User: I have an antibody Fv, heavy chain (HC) and light chain (LC), posed against an HPt domain-containing protein from Sphingomonadaceae. Residues are numbered sequentially along each chain.
Target sequence: MSGPDQKMEMLRERFHRRAASDRAEMVVALRQGDLPQLLRLAHGLAGIAAIFGYREVSVRASALEDGIERELDGTALADLGGALIAALDEVGGSSCDRRT
Starting antibody: VH: QVQLVQSGAEVKKPGSSVKVSCKASGGSINDDLVGWVRQAPGQGLEWVGSVIPVFDTVNYARKFQGRVTITADKSSNIAYMELTSLRFEDTAVYYCARIDLLKYLDRSENGNLGMDVWGQGTTVTVSS VL: QSALTQPPSASGSPGQSVTISCTGTYNDVGLFRYISWYQQHAGKVPKLMIFEVSKRPSGVPDRFSGSKSGNTASLTVSGLQAEDEADYYCSSFVPETPSIVFGGGTKLTVL

In silico complex, binder last:
Amino acid sequence: MSGPDQKMEMLRERFHRRAASDRAEMVVALRQGDLPQLLRLAHGLAGIAAIFGYREVSVRASALEDGIERELDGTALADLGGALIAALDEVGGSSCDRRT
Amino acid sequence: QVQLVQSGAEVKKPGSSVKVSCKASGGSINDDLVGWVRQAPGQGLEWVGSVIPVFDTVNYARKFQGRVTITADKSSNIAYMELTSLRFEDTAVYYCARIDLLKYLDRSENGNLGMDVWGQGTTVTVSS
Amino acid sequence: QSALTQPPSASGSPGQSVTISCTGTYNDVGLFRYISWYQQHAGKVPKLMIFEVSKRPSGVPDRFSGSKSGNTASLTVSGLQAEDEADYYCSSFVPETPSIVFGGGTKLTVL
Repeated sequence: MSGPDQKMEMLRERFHRRAASDRAEMVVALRQGDLPQLLRLAHGLAGIAAIFGYREVSVRASALEDGIERELDGTALADLGGALIAALDEVGGSSCDRRT
Repeated sequence: QVQLVQSGAEVKKPGSSVKVSCKASGGSINDDLVGWVRQAPGQGLEWVGSVIPVFDTVNYARKFQGRVTITADKSSNIAYMELTSLRFEDTAVYYCARIDLLKYLDRSENGNLGMDVWGQGTTVTVSS
Repeated sequence: QSALTQPPSASGSPGQSVTISCTGTYNDVGLFRYISWYQQHAGKVPKLMIFEVSKRPSGVPDRFSGSKSGNTASLTVSGLQAEDEADYYCSSFVPETPSIVFGGGTKLTVL
């Protein structure tokens, strides 16, 4: 197995590690009502997840960004955050069957 | 530091095709987003499309769909853009440029989704 | 046709500040998008000056700053110098496609 295939596996693995770290931080930020942190995490995921084949993560990250910009209440933001966390739970599972 | 070197200037007749190459040195572009941007004389920058070589993910601007093909040869570290059915208005400088996806993933201080490395440009002149 | 609207020209005297605007839709600019600014001197390749609305790559002077309000991103060049005379392009990265949209460009003249 040479260059490009091994590099693709490394790139996906790096994204999977970032997604796991971001998920953990997002759970904490939701509990604390830390909107700046939620926005930073959502913004970063929205920018990259679709490129790695995780379109649903990007879509839900953008929805949370939009909810924060539109100043939705805490219940609505918790729902959007929960949906994003659920999409993050699918990262690293079965990439062959994942819909983005 | 990655550098991008493009193929030389081309003079083409209307109705023909052109294929521009973009060779990377000093590093790989296989896990980058490699974009193609053109600039007609006296005009602004215009997005043509992109490829992410390791995923074979291509995107074409709507204006160019049906006439452009963007590819990459991962083993040679070269990206290509081919434009067919050339018209006079396709006369432009064609740039390749890249976004460093790894640096962004690592949350590097300098990680970004901007095109931070550009080829020197390839002038394509469509003339009869 | 440019997806983002920039003024075709801007000018200022040495030492002054100039702001160049870049206006688009909510989806292309107003939503938290990855807005970049490129400088292009005549006959040269574009250079990334600003990314993620307001961040500078290493080596770009802090007199170049970026901001966004509503559907308008802005590049401010303070302490104008003769070497700042160039064309400036904004762009928005739309990761869902993925694709980039550019502004029409602004020719900055230092008087």
How does it sit?

Advisor: Everything said here about structure and binding, outcomes included, is computed by a structure prediction model, not measured. The antibody lies across target helices. HC CDR3 supplies much of the contact: HC Leu105 packs on target Phe15, Ile48 and Phe52, HC Leu101 on target Ile51, and HC Asp106 and Arg107 form salt bridges with target Arg14 and with target Asp22 and Glu25. HC CDR2 adds Val54 and Phe55 over target Met8 and its neighbors. From the light chain, Tyr34 and Phe32 reach target His43, while Phe93 and Pro95 pack on target Ile51 and Gly47.

User: Start with HC CDR3. What does HC Asp106Glu do?

Advisor: Predicted binding is unchanged, so the starting design remains the parent sequence. Asp106 pairs with target Arg14, and Glu106 keeps that salt bridge. The likely reason is that both side chains carry the same negative charge. HC Tyr104 loses its side-chain hydrogen bond to the backbone of target Gly44, at no visible cost.

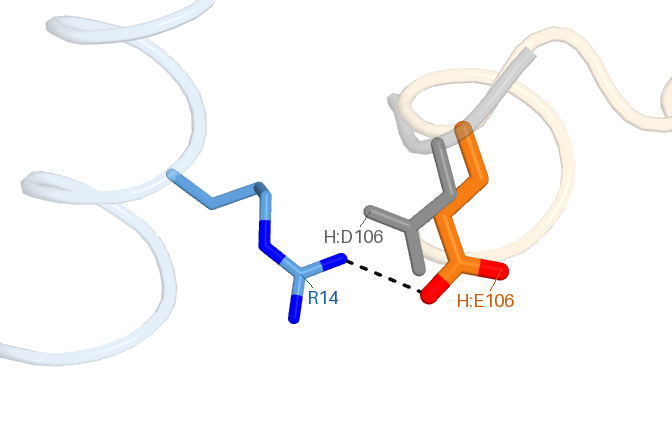
HC Asp106Glu beside target Arg14, with the old side chain gray, the new one orange and the target blue. Here and below, any dashes link polar atoms that lie close in one sampled model; the description keeps to bonds found in a majority of the models.

User: Next is LC Phe93Pro, in CDR3 of the light chain.

Advisor: This substitution is computed to be unfavorable, and the parent sequence stays as it was. Phe93 packs on target Ile51; Pro93 has no steady target contact, and the whole pose shifts. HC Leu33 picks up target Ile51, but HC Lys74, LC Leu31 and LC Phe32 each lose a contact. A plausible reason is that the small proline cannot replace the hydrophobic surface of the aromatic ring.

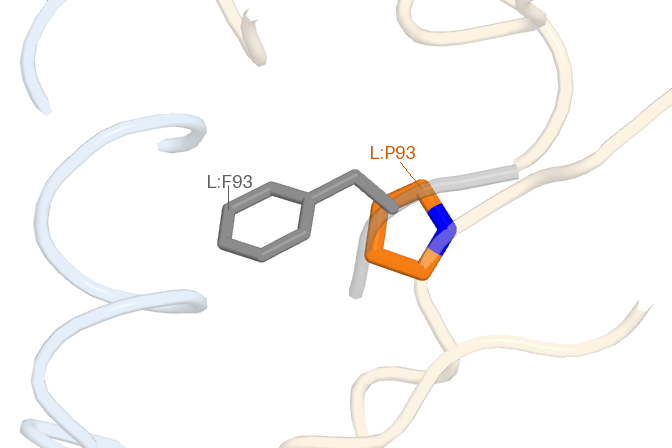
LC Phe93Pro, with the old binder laid onto the new pose; no target residue is close enough to be drawn.

User: What about a candidate with HC Tyr104Gln/LC Leu31Met?

Advisor: The pair is predicted to be tolerated, with no gain, so neither substitution is carried forward. Gln104 keeps the backbone hydrogen bond to target Arg18 and the packing on target Ile48, but loses the side-chain bond to the backbone of target Gly44. Met31 gives up Leu31's packing on target Asp66. LC Lys68 gains a salt bridge with target Glu69 while HC Asp106 loses its own with target Arg14, so gains and losses may roughly cancel.

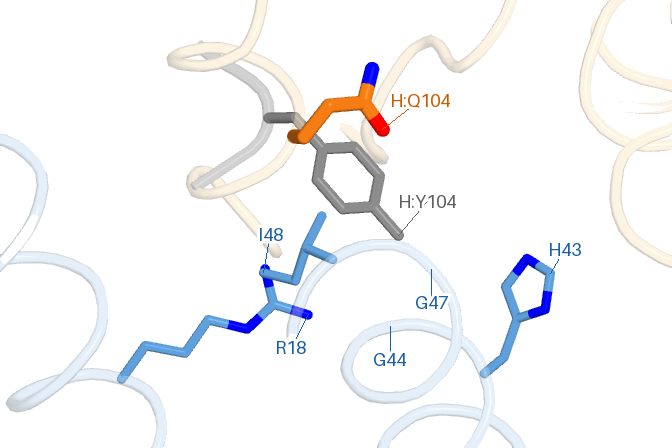
HC Tyr104Gln near target Arg18, His43, Gly44, Gly47 and Ile48.

User: And HC Leu105Glu, in the middle of that loop?

Advisor: It is predicted to be strongly damaging, and the parent sequence is kept. Leu105 packs on target Phe15, Ile48 and Phe52, and its backbone bonds to target Arg18. With Glu105, the model no longer settles on a reliable arrangement, so there are no new contacts to read. The inference is simple: a charged side chain is a poor match for a greasy pocket.

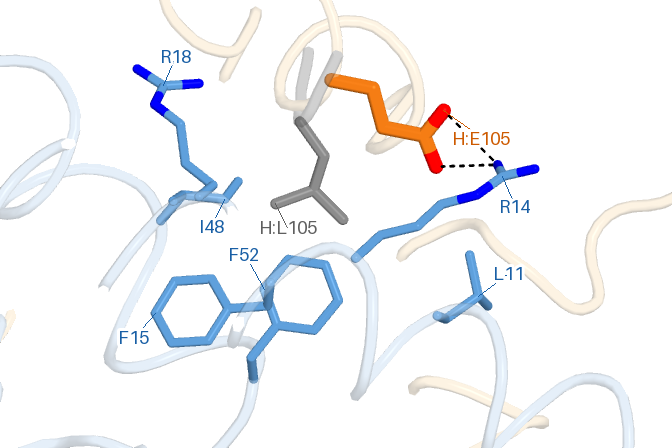
HC Leu105Glu among target Leu11, Arg14, Phe15, Arg18, Ile48 and Phe52.

User: Now HC Leu102Ile/Arg107Lys, flanking that position.

Advisor: Predicted binding is improved, and both substitutions enter the parent sequence. Ile102 still packs on target Leu11 but leaves target Arg14. Lys107 keeps the salt bridge with target Asp22, gives up the one with target Glu25, and packs along target Arg18 despite the like charge. Elsewhere, LC Arg33 gains a salt bridge with target Glu65, which may contribute. The two changes are made together, so neither can be credited alone.

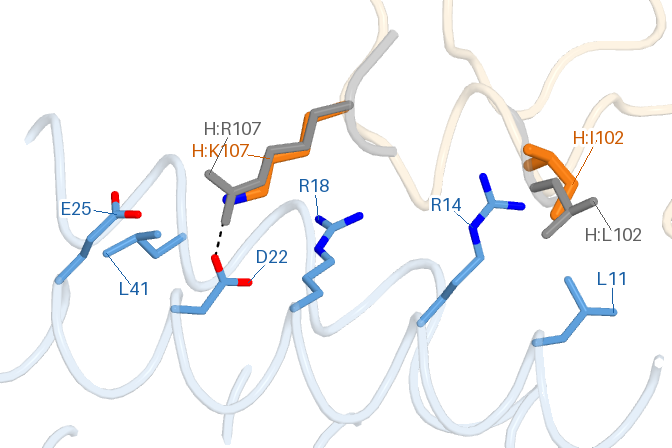
HC Arg107Lys and Leu102Ile near target Leu11, Arg14, Arg18, Asp22, Glu25 and Leu41.

User: On that new parent, does HC Lys107 need its charge? Consider HC Lys107Gln.

Advisor: Predicted binding is reduced, so Lys107 stays. Gln107 makes only weak, passing contacts with target Arg18, Asp22 and Arg40, and the salt bridge with target Asp22 is gone. Losing the positive charge opposite that acid is the probable cause. HC Asp31 and Val54 also lose packing on target Lys7 and Met8.

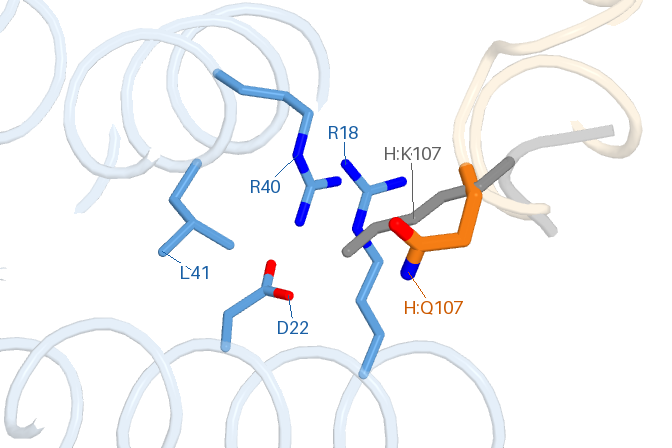
HC Lys107Gln near target Arg18, Asp22, Arg40 and Leu41.

User: A four-part candidate: HC Ile102Glu/Tyr104Leu and LC Arg33Lys/Lys55Gln.

Advisor: The combination is computed to be unfavorable, and none of it is kept. Glu102 trades packing on target Leu11 for a salt bridge with target Lys7. Leu104 loses the side-chain bond to target Gly44's backbone and the packing on target Gly47. LC Lys33 holds target Glu65 but drops its contacts with target Ser62 and Asp66. LC position 55 touches nothing steadily either way. The new salt bridge evidently doesn't offset the losses, though the blame can't be divided among the four.

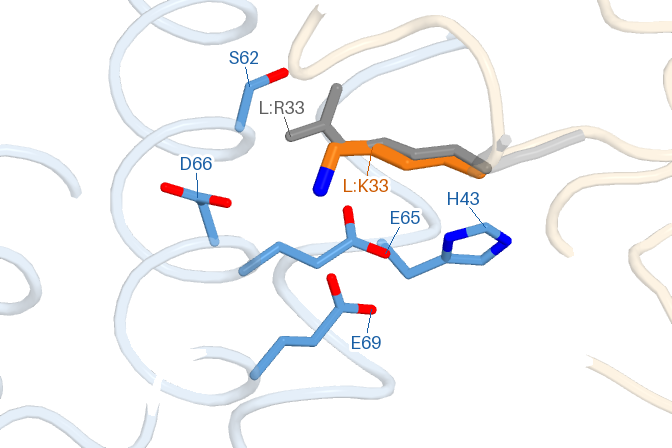
LC Arg33Lys near target His43, Ser62, Glu65, Asp66 and Glu69.

User: Then HC Leu101Phe, in CDR3?

Advisor: It is predicted to be advantageous, and Phe101 joins the parent sequence. Leu101 packs on target Ile51 alone, whereas Phe101 reaches target Ile48, Ile51 and Phe52. A larger aromatic side chain probably covers more of this hydrophobic patch. That outweighs some losses, including LC Phe93's packing on target Ile51 and HC Tyr104's side-chain bond to target Gly44.

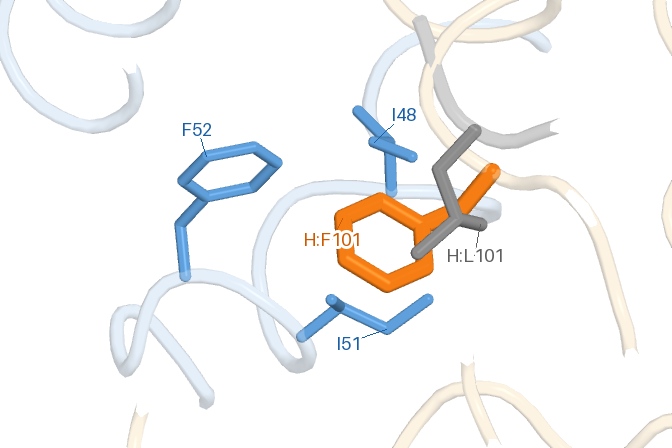
HC Leu101Phe near target Ile48, Ile51 and Phe52.

User: Another group: HC Lys107Asp with LC Gly30Val/Phe93Leu/Pro95Leu.

Advisor: This candidate is predicted to be severely damaging, and the parent sequence is unchanged. Asp107 loses the salt bridge with target Asp22, and the pose shifts. LC Leu95 moves from target Ala46 and Gly47 to target Ala50, LC Leu93 makes only faint contacts, as Phe93 does in this parent, and Val30 has no steady contact. Putting a negative charge near target Asp22 is a likely contributor, but the four changes aren't separated.

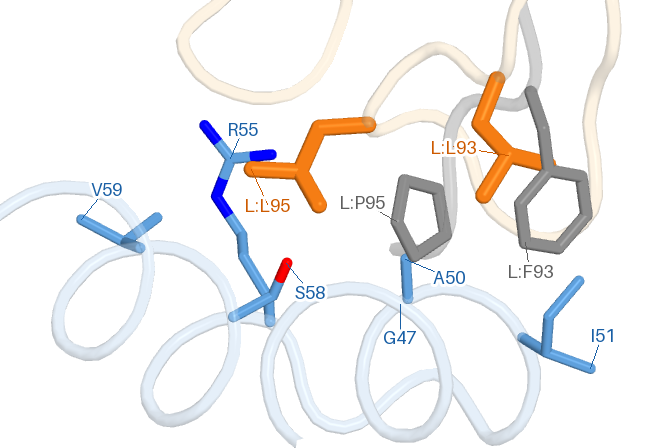
LC Pro95Leu and Phe93Leu near target Gly47, Ala50, Ile51, Arg55, Ser58 and Val59, with the old binder laid onto the new pose.

User: LC Pro95Leu appears again, now with HC Asn30Asp/Tyr104Phe and LC Val29Pro.

Advisor: Predicted binding is improved, and all four substitutions are carried forward. HC Asp30 forms a salt bridge with target Lys7, where Asn30 has no steady contact. Phe104 loses the tyrosine's side-chain bond to the backbone of target His43, but keeps its own backbone bond to target Arg18 and its packing on target Gly47 and Ile48. LC Pro29 packs on target Asp66, and LC Leu95 adds target Ala50 to Ala46 and Gly47. Extra hydrophobic contact may help, but the gain belongs to the group.

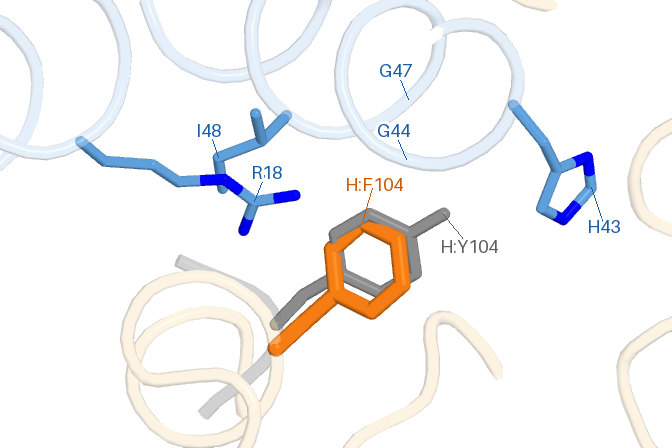
HC Tyr104Phe near target Arg18, His43, Gly44, Gly47 and Ile48.

User: LC Arg33Lys by itself, then, in CDR1?

Advisor: Predicted binding is reduced, so Arg33 stays. Yet the listed contacts are the same: both side chains pack on target Ser62 and Glu65 and form salt bridges with target Glu65 and Asp66. The contacts don't explain the drop; positive charge alone is evidently not the whole story.

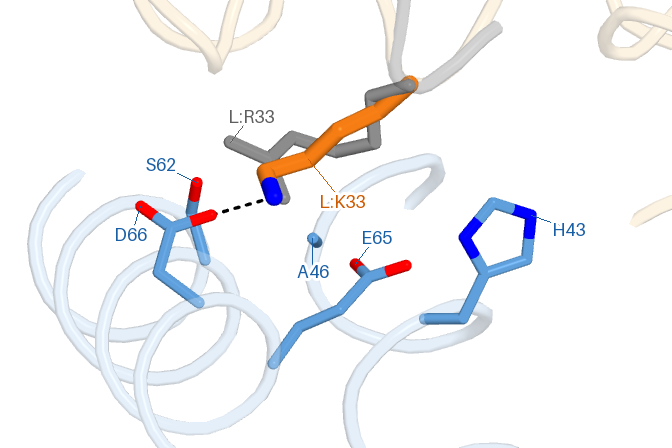
LC Arg33Lys near target His43, Ala46, Ser62, Glu65 and Asp66.

User: LC Ile35Leu, also in CDR1?

Advisor: The substitution is computed to be favorable, and Leu35 enters the parent sequence. Neither residue has a steady contact with the target, and no other contact changes. Any benefit must be indirect, and the contacts don't show what it is.

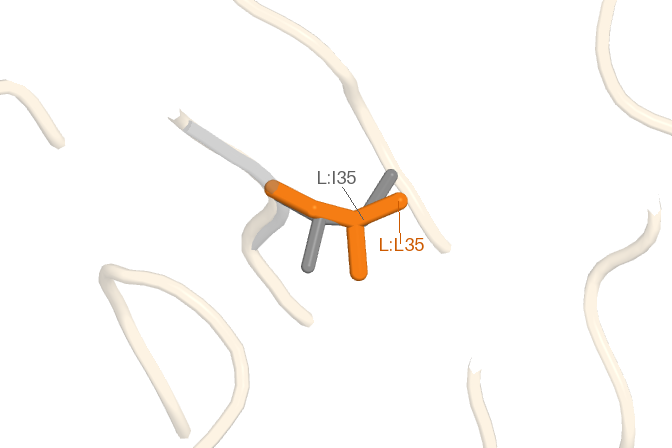
LC Ile35Leu; no target residue is close enough to be drawn.

User: Back to HC position 105, with a hydrophobic replacement: Leu105Ile.

Advisor: It is predicted to be highly damaging, and Leu105 is retained. Ile105 still packs on target Arg14, Ile48 and Phe52, and adds target Leu11, but it loses target Phe15 and the backbone hydrogen bond to target Arg18. HC Phe101, Phe104 and Leu113 each lose a contact too. Since isoleucine is just as hydrophobic in character, side-chain shape probably matters here.

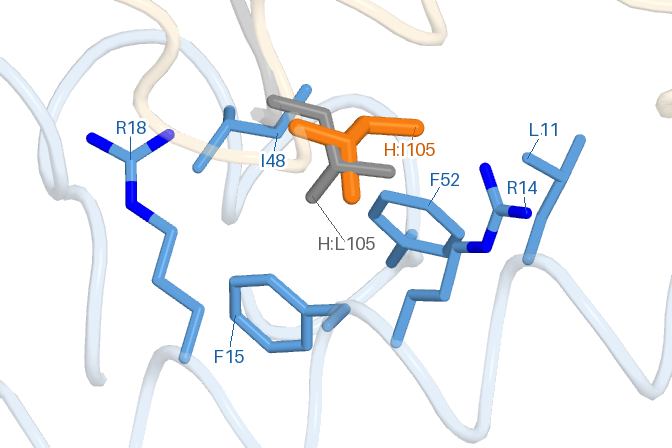
HC Leu105Ile among target Leu11, Arg14, Phe15, Arg18, Ile48 and Phe52.

User: And larger aromatics, HC Phe101Trp/LC Leu95Phe?

Advisor: Predicted binding is greatly reduced, and neither is kept. Trp101 still packs on target Ile51 and Phe52, and LC Phe95 on target Ala46, Gly47 and Ala50. The one listed loss is HC Leu113's packing on target Gly47. The contacts barely account for so large a drop; the added bulk may fit poorly, and the pair can't be untangled.

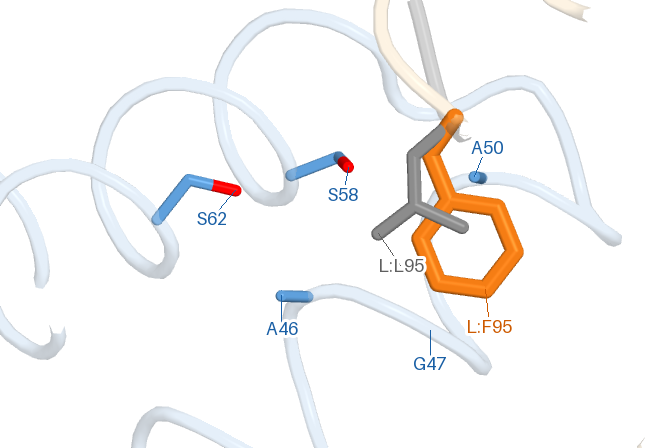
LC Leu95Phe near target Ala46, Gly47, Ala50, Ser58 and Ser62.

User: What if HC Asp30 goes back to asparagine, as HC Asp30Asn?

Advisor: Predicted binding is unchanged, and the parent sequence keeps Asp30. Asn30 loses the salt bridge with target Lys7, since it carries no charge to pair with the lysine. That contact therefore seems to add little to the prediction.

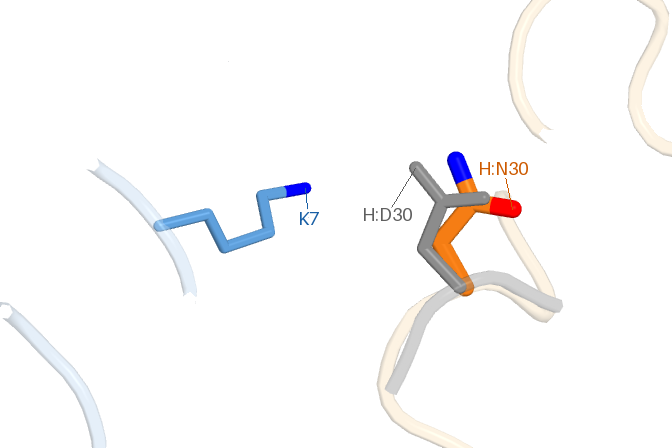
HC Asp30Asn near target Lys7.

User: So which sequence comes out on top?

Advisor: The best design is the parent sequence with HC Asp30, and it is predicted to bind far better than the starting antibody. It carries HC Asn30Asp/Leu101Phe/Leu102Ile/Tyr104Phe/Arg107Lys and LC Val29Pro/Ile35Leu/Pro95Leu.
Final antibody: VH: QVQLVQSGAEVKKPGSSVKVSCKASGGSIDDDLVGWVRQAPGQGLEWVGSVIPVFDTVNYARKFQGRVTITADKSSNIAYMELTSLRFEDTAVYYCARIDFIKFLDKSENGNLGMDVWGQGTTVTVSS VL: QSALTQPPSASGSPGQSVTISCTGTYNDPGLFRYLSWYQQHAGKVPKLMIFEVSKRPSGVPDRFSGSKSGNTASLTVSGLQAEDEADYYCSSFVLETPSIVFGGGTKLTVL

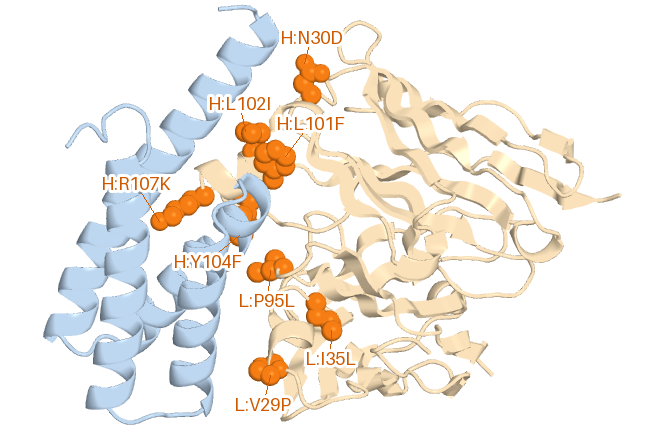
The whole final complex, target pale blue and binder pale orange, with the side chains that differ from the start as orange spheres.

User: What does this target want from a binder?

Advisor: The predictions favor a hydrophobic center ringed by well-placed charges. At the center, HC position 105 wants leucine: both glutamate and isoleucine are strongly damaging. HC position 101 favors phenylalanine over leucine against target Ile51 and Phe52; tryptophan fares badly, though only tested alongside LC Leu95Phe.

HC position 107 wants a positive charge facing target Asp22. Glutamine is worse, aspartate appears only in a strongly damaging group, and lysine's edge over arginine comes from a paired change. At LC position 33, arginine beats lysine near target Glu65 and Asp66, for reasons the contacts don't reveal. HC position 106 accepts either acid opposite target Arg14.

Some positions are less settled. HC position 104 tolerates glutamine and accepts phenylalanine, each within a group, so its side-chain hydrogen bond looks dispensable. LC position 93 should not become proline, and LC Leu95 appears in both a good group and a bad one. HC Asp30's salt bridge is optional.

What to avoid, then, is charge or a changed shape at HC position 105, loss of the positive charge at HC position 107, and the assumption that every added salt bridge or larger ring improves predicted binding.